Changing a minibinder against a HIT domain-containing protein

The target is a HIT domain-containing protein from Gammaproteobacteria.

Target sequence: MTTFALDPKLEADTFTIAESECNLLLLMNDVRYPWCILVPKRANTQEIYQLPRAEQIQLLTESSLLAETLMDEFILDKMNIGALGNVVSQLHIHHVGRTTTDDAWPNPVWGHSAAKAYSVKQKTETTRQIAHPHLTELFNFR

Starting binder: SNALEALKKIREIAEKKGYDEAKDQFDFLIKFFEGKVKLSDKFRKFLIEAIKKFMRILKQNMSKKNFSKEEKKEFEKQLQKFFKEINKYEQ

Predicted complex (target, then binder):
């Protein structure tokens, strides 16, 4: 098996906060949004259909649980979910928590304005909010 | 406590908008966070999840009220502060 490695730009722009058997869980370094990314741990993968069917189902299962957790723990109005691979082609699934008063509402967050980096304290507090027991059943949090 | 502070502001906003249906729930929650209600550790986790559910329902019902943009941001700020801080009470 070829070795999986996280894309350098994803690594630079995010924190790896957890991993499951199949996927990495990243937190985007933008404190304005509860914004997580699932990255399947499979080399040479750019699209969901390239994953084995069992891993596609697992990805959807983990994505749905993540979205529900973010909605509940950050008391959000909507999830924006998408795979936008024009700059980074490695398969990665964005989960962006939105409220009707957030900076970009109702527009997509991509291209809206410059990210605001987490402080260490903010990153720790946000990670604790994400690390709800339902997620810790599937993810090992760092 | 920061959670109690946020809770009191949320109650004030709800009362100002005429949402009086939750008065008894707010009175109980304030006593709980003031330390006047004692629970076992297991029951504490269950209560915290129930409180979060109450707040999600409150947000949904309050979304029907007439808010200015500034009022909506303040209400949301206090809800988010409460959700951030309430996890400290799971211990």
């Amino acid at each position: 098996m070829t070795t999986f490695a996280l894309d350098p730009k994803l690594e630079a722009d995010t924190f790896t906060i957890a991993e499951s058997e199949c996927n990495l869980l990243l937190l985007m370094n933008d404190v304005r949004y509860p914004w997580c990314i699932l990255v399947p741990k499979r080399a040479n993968t750019q699209e969901i259909y390239q994953l084995p069917r069992a891993e596609q189902i697992q990805l959807l299962t983990e994505s749905s649980l993540l979205a529900e957790t973010l909605m509940d723990e950050f008391i959000l109005d909507k999830m924006n979910i998408g795979a936008l691979g024009n700059v980074v082609s490695q398969l990665h699934i964005h989960h962006v928590g939105r409220t009707t008063t957030d900076d970009a509402w109702p527009n997509p967050v991509w291209g809206h304005s410059a990210a605001k980096a987490y402080s260490v304290k903010q990153k720790t507090e946000t990670t604790r909010q994400i690390a709800h027991p339902h997620l810790t059943e599937l993810f090992n949090f760092r | 406590s920061n959670a109690l502070e946020a809770l009191k502001k949320i109650r004030e906003i709800a009362e100002k908008k005429g949402y009086d249906e939750a008065k008894d729930q707010f009175d109980f929650l304030i006593k709980f966070f003031e330390g006047k209600v004692k629970l076992s550790d297991k029951f504490r986790k269950f209560l915290i999840e129930a409180i979060k559910k109450f707040m999600r329902i409150l947000k949904q019902n309050m979304s029907k009220k007439n808010f200015s943009k500034e009022e909506k941001k303040e209400f949301e700020k206090q809800l988010q502060k409460f959700f951030k801080e309430i996890n400290k009470y799971e211990q």

All structures and binding changes here are computed predictions, not measurements.

Problem: The binder's Arg56 forms a salt bridge with target Glu73, hydrogen-bonds to Asp72's backbone and rests against Asp72 and Ile75. With methionine in its place, would binding remain the same?

Solution: No, predicted binding drops sharply, and the mutant has no reliable placement. Methionine probably fails because it supplies neither the charge nor the hydrogen bond.

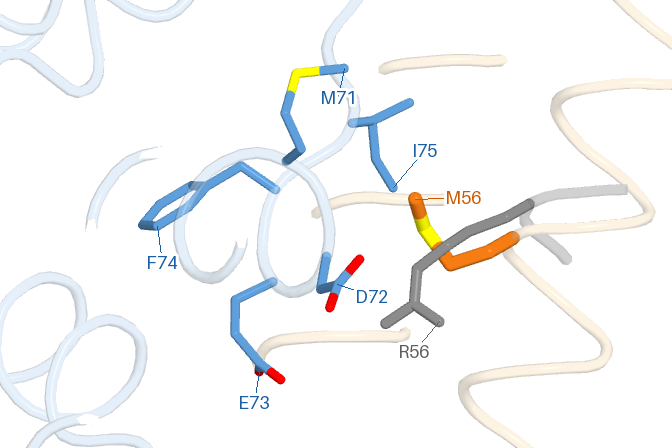
Methionine (orange) in place of Arg56 (gray), near target Asp72, Glu73 and Ile75 (blue). The close-ups each come from a single predicted structure, whose polar contacts are dashed; the text follows the consensus of the predictions, so the two can differ.

Problem: Is the binder worse with alanine in place of Lys52, which pairs with target Glu73, and valine in place of Leu79, which touches target Ile75?

Solution: Yes, it is predicted to bind far worse, with no dependable pose. The lost charge, the shorter hydrophobic side chain or both could be responsible.

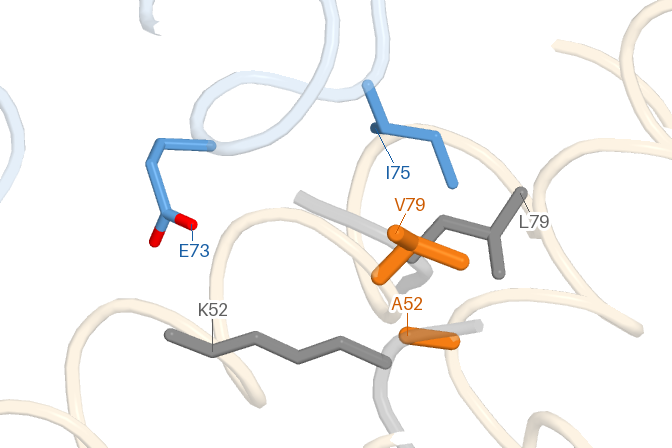
Alanine 52 and valine 79, overlaid on the earlier pose beside target Glu73 and Ile75.

Problem: The binder's Lys72 hydrogen-bonds to target Thr100 and touches Thr101, while its Asn87 grazes Glu73 and Gln129. Do arginine in place of Lys72 and serine in place of Asn87 improve binding, or are they a liability?

Solution: They improve predicted binding, and both are carried forward. Arg72 keeps only the Thr101 contact, but Ser87 hydrogen-bonds to target Arg128. The binder's Lys84 now leans on Glu125 and Gln129, and its Lys88 on Arg128. A closer fit against this target helix may explain the gain, though neither mutation can be credited alone.

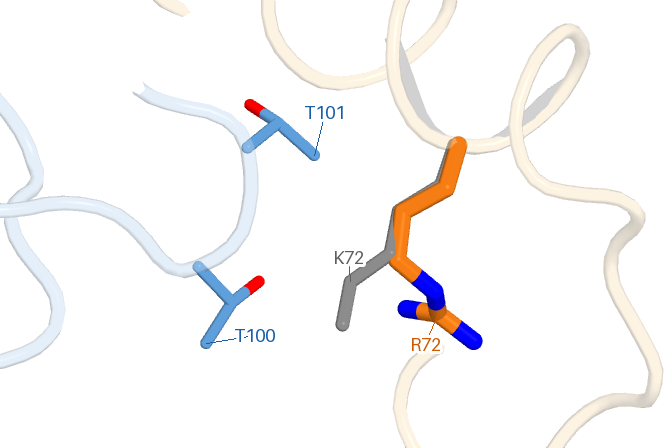
Arginine in place of Lys72, near target Thr100 and Thr101.

Problem: The binder's Phe83 lies against target Glu73 and Ile75. Would methionine in its place help or hurt?

Solution: It hurts predicted binding. Met83 touches the same residues, but the binder's Arg56 and Leu79 lose Ile75, and its Lys84 loses Gln129. The rigid ring seems to hold the surrounding interface together.

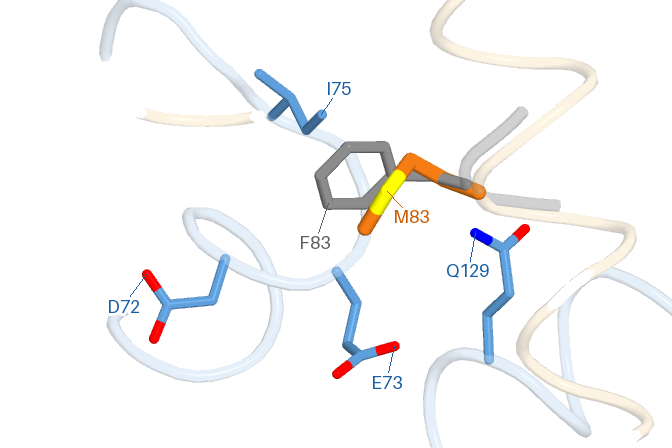
Methionine in place of Phe83, near target Glu73 and Ile75.

Problem: The binder's Glu49 hydrogen-bonds to target His132 and sits near the like-charged Glu73. Is binding lower or higher with serine in place of Glu49 and glutamate in place of Ser87, the partner of target Arg128?

Solution: Much lower, in the prediction. Ser49 makes no lasting contact, and Glu87 trades the Arg128 bond for a spot against Gln129, near Glu73. The binder's Lys88 also loses Arg128. Lost hydrogen bonds and charge repulsion may both contribute.

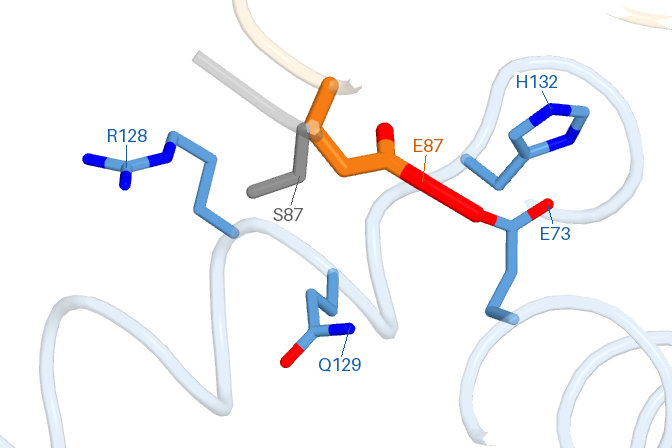
Glutamate in place of Ser87, among target Glu73, Arg128, Gln129 and His132.

Problem: The binder's Lys59 pairs with target Asp77, touches Ile75 and hydrogen-bonds to its backbone. With arginine in place of Lys59 and valine in place of Phe83, which covers Glu73 and Ile75, would binding stay the same?

Solution: No, modelled binding falls steeply and the pose becomes uncertain. Losing the ring is a plausible cause, given the methionine result, but arginine's share is unknown.

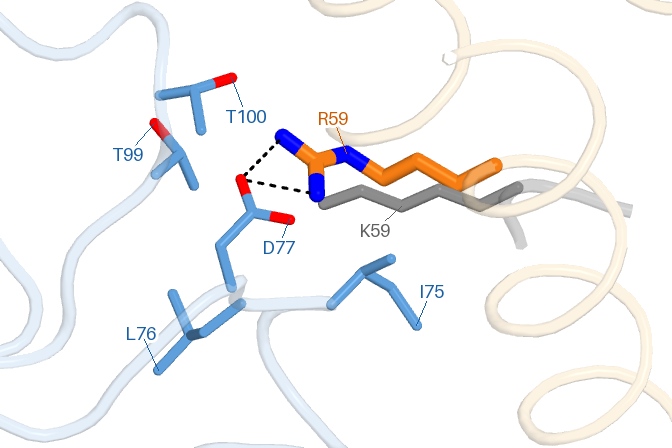
Arginine in place of Lys59, near target Ile75 and Asp77.

Problem: Is serine in place of the binder's Leu79, which rests on target Ile75, worse than the best design so far?

Solution: Yes, predicted binding is far weaker, with no trustworthy pose. A small polar side chain probably leaves Ile75 poorly covered.

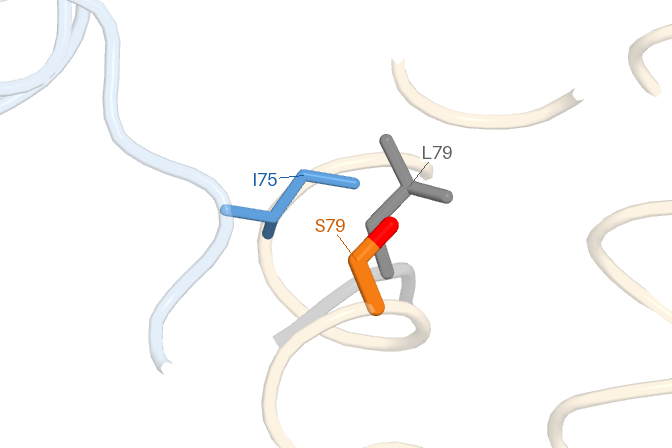
Serine in place of Leu79, overlaid on the earlier pose beside target Ile75.

Problem: Is tyrosine in place of the binder's Phe83, against target Glu73 and Ile75, an improvement or a liability?

Solution: It is a large predicted liability, leaving no convincing complex. A ring alone is apparently not enough, and the added hydroxyl may be crowded or buried without a partner.

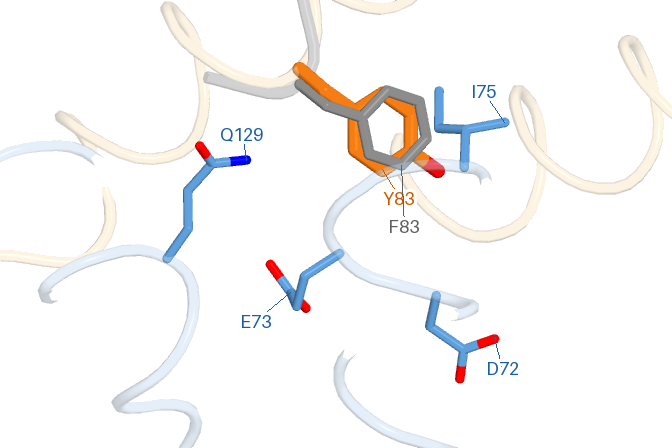
Tyrosine in place of Phe83, near target Asp72, Glu73, Ile75 and Gln129.

Problem: The binder's Lys52 pairs with target Glu73, and its Lys84 pairs with Glu125 and touches Gln129. Would glutamine in place of Lys52 and glutamate in place of Lys84 help or hurt?

Solution: They hurt predicted binding badly, and no clear pose emerges. Both salt bridges are given up, and Glu84 would probably repel Glu125, but the effects can't be separated.

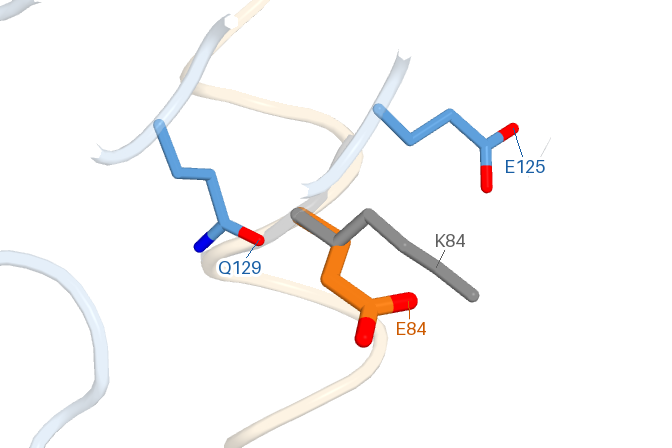
Glutamate in place of Lys84, overlaid on the earlier pose beside target Glu125 and Gln129.

Problem: The binder's Gln80 only brushes target Phe74, Ile75 and Thr99. Is binding lower or higher with glutamate in its place?

Solution: Computed binding is far lower, without a reliable pose. Such light contacts hardly explain it, though placing a charge beside a partly hydrophobic loop may be costly.

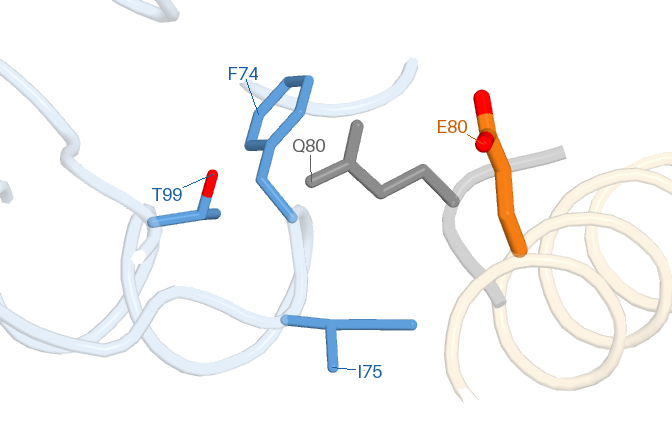
Glutamate in place of Gln80, near target Phe74, Ile75 and Thr99.

Problem: The binder's Glu76 touches target Thr101 and sits near the like-charged Asp77. If glutamine in its place were the only change, would binding remain the same?

Solution: No, predicted binding increases, and this mutant becomes the best design so far. Gln76 hydrogen-bonds to the backbone of target Ile75 and rests on Thr99. The amide likely relieves repulsion while supplying a hydrogen-bond donor that glutamate lacks.

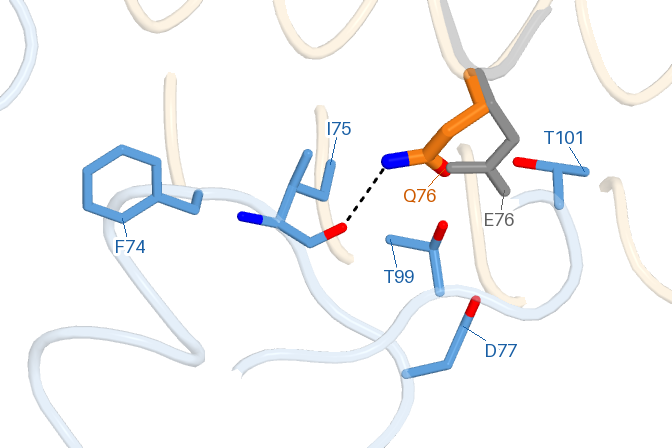
Glutamine in place of Glu76, near target Ile75, Asp77, Thr99 and Thr101.

Problem: Is the binder worse with lysine in place of Gln76, which contacts target Ile75 and Thr99, and phenylalanine in place of Lys88, which lies against target Arg128?

Solution: Yes, far worse by prediction, and its placement is uncertain. Lysine might have suited nearby Asp77, but it may fit less well than the amide, or the bulky Phe88 may be at fault.

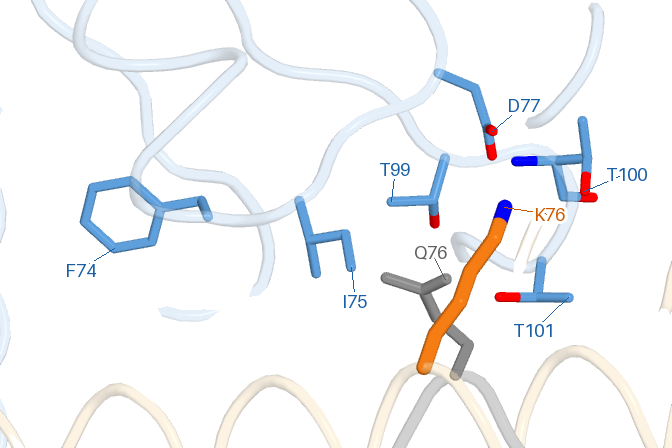
Lysine in place of Gln76, overlaid on the earlier pose near target Ile75, Asp77 and Thr99.

Problem: The binder's Asp20 sits in a loop with no lasting target contact. Is asparagine in its place an improvement or a liability?

Solution: Neither; predicted binding is about the same, and the mutation is not kept. Asn20 also stays clear of the target, which probably explains why.

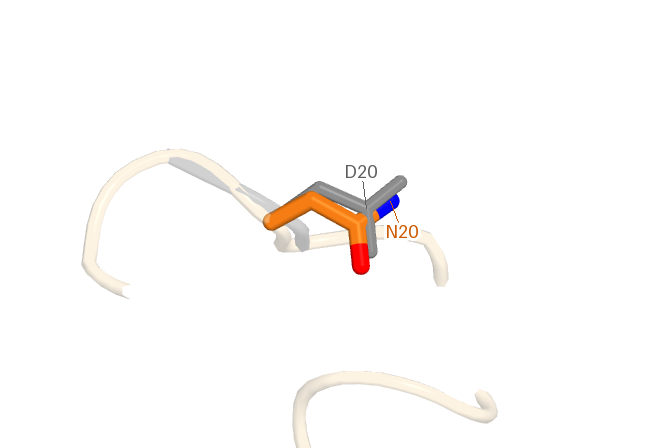
Asparagine in place of Asp20, with no target residue close enough to draw.

Problem: The binder's Arg56 bonds to the backbone of target Asp72 and touches Asp72 and Ile75, while its Arg72 touches Thr101. Would tyrosine in place of Arg56 and histidine in place of Arg72 help or hurt?

Solution: They greatly hurt modelled binding, leaving no credible pose. The earlier methionine mutant suggests that losing Arg56 could suffice, though His72 may contribute.

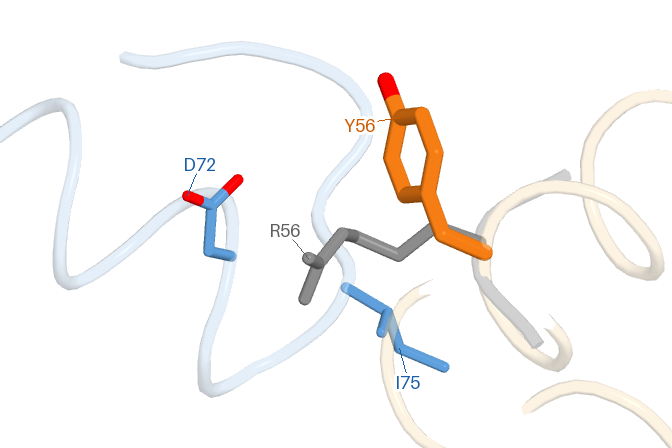
Tyrosine in place of Arg56, near target Asp72 and Ile75.

Problem: Is binding lower or higher with glycine in place of the binder's Ala22, which has no stable target contact, and glutamate in place of Gln76, which contacts target Ile75 and Thr99?

Solution: Predicted binding is lower. Gly22 makes no lasting contact either. Glu76 keeps Thr99 and hydrogen-bonds to Thr101, but loses the Ile75 bond and again faces Asp77. The binder's Lys52 packs less closely on Glu73, and its Arg72 leaves Thr101. Undoing the earlier gain at 76 is the likelier cause.

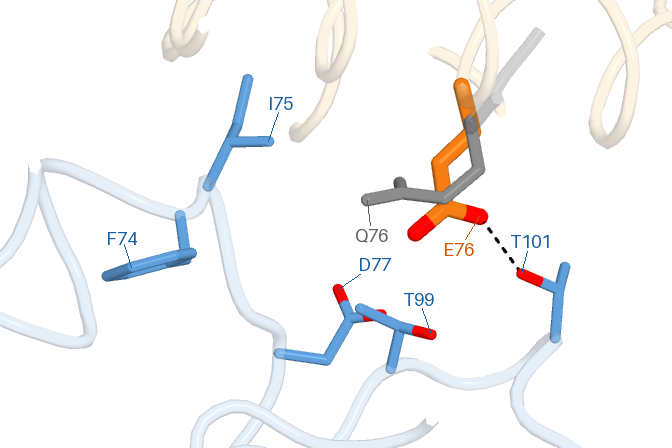
Glutamate in place of Gln76, near target Ile75, Asp77, Thr99 and Thr101.

Problem: The binder's Lys73 touches target Thr101, and its Lys88 lies against the like-charged Arg128. With threonine in place of Lys73 and glutamine in place of Lys88, would binding remain the same?

Solution: Yes, predicted binding is essentially unchanged, and the pair is not kept. Thr73 still touches Thr101, Gln88 only skims Arg128, and the binder's Glu49 settles against His132. Reduced repulsion may offset the lost packing.

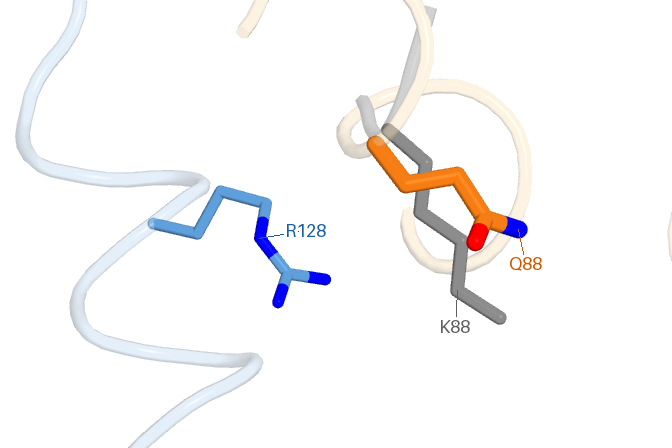
Glutamine in place of Lys88, beside target Arg128.

The best design overall carries arginine in place of Lys72, glutamine in place of Glu76 and serine in place of Asn87. It is predicted to bind far better than the starting binder, with a confidently modelled interface.

Final binder: SNALEALKKIREIAEKKGYDEAKDQFDFLIKFFEGKVKLSDKFRKFLIEAIKKFMRILKQNMSKKNFSKEERKEFQKQLQKFFKEISKYEQ

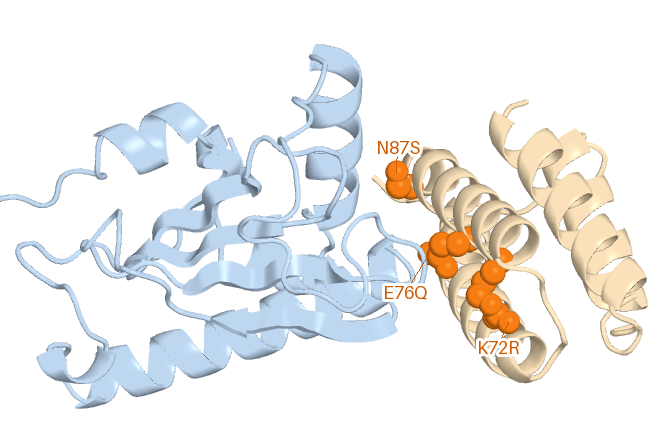
The final complex, with the target pale blue, the binder pale orange and the changed side chains as orange spheres.

The predictions favor a binder whose third and fourth helices grip the target from Asp72 to Asp77. Target Ile75 wants hydrophobic cover from leucine at binder position 79 and phenylalanine at 83. Neutral glutamines suit 76 and 80, where they hydrogen-bond to the backbones of target Ile75 and Phe74.

Around that core, the predictions favor arginine at 56, reaching the backbone of target Asp72. Lysines at 52, 59 and 84 pair with target Glu73, Asp77 and Glu125, though none was changed alone. Arginine at 72 and serine at 87, favored as a pair, meet target Thr101 and Arg128. Binder positions 20, 73 and 88 tolerate some polar substitutions.

The changes to avoid, by these predictions, are replacing Arg56, shrinking Leu79, swapping Phe83 even for tyrosine, and putting glutamate at 76 or 80, or probably at 84 or 87, on a face that meets a largely acidic surface.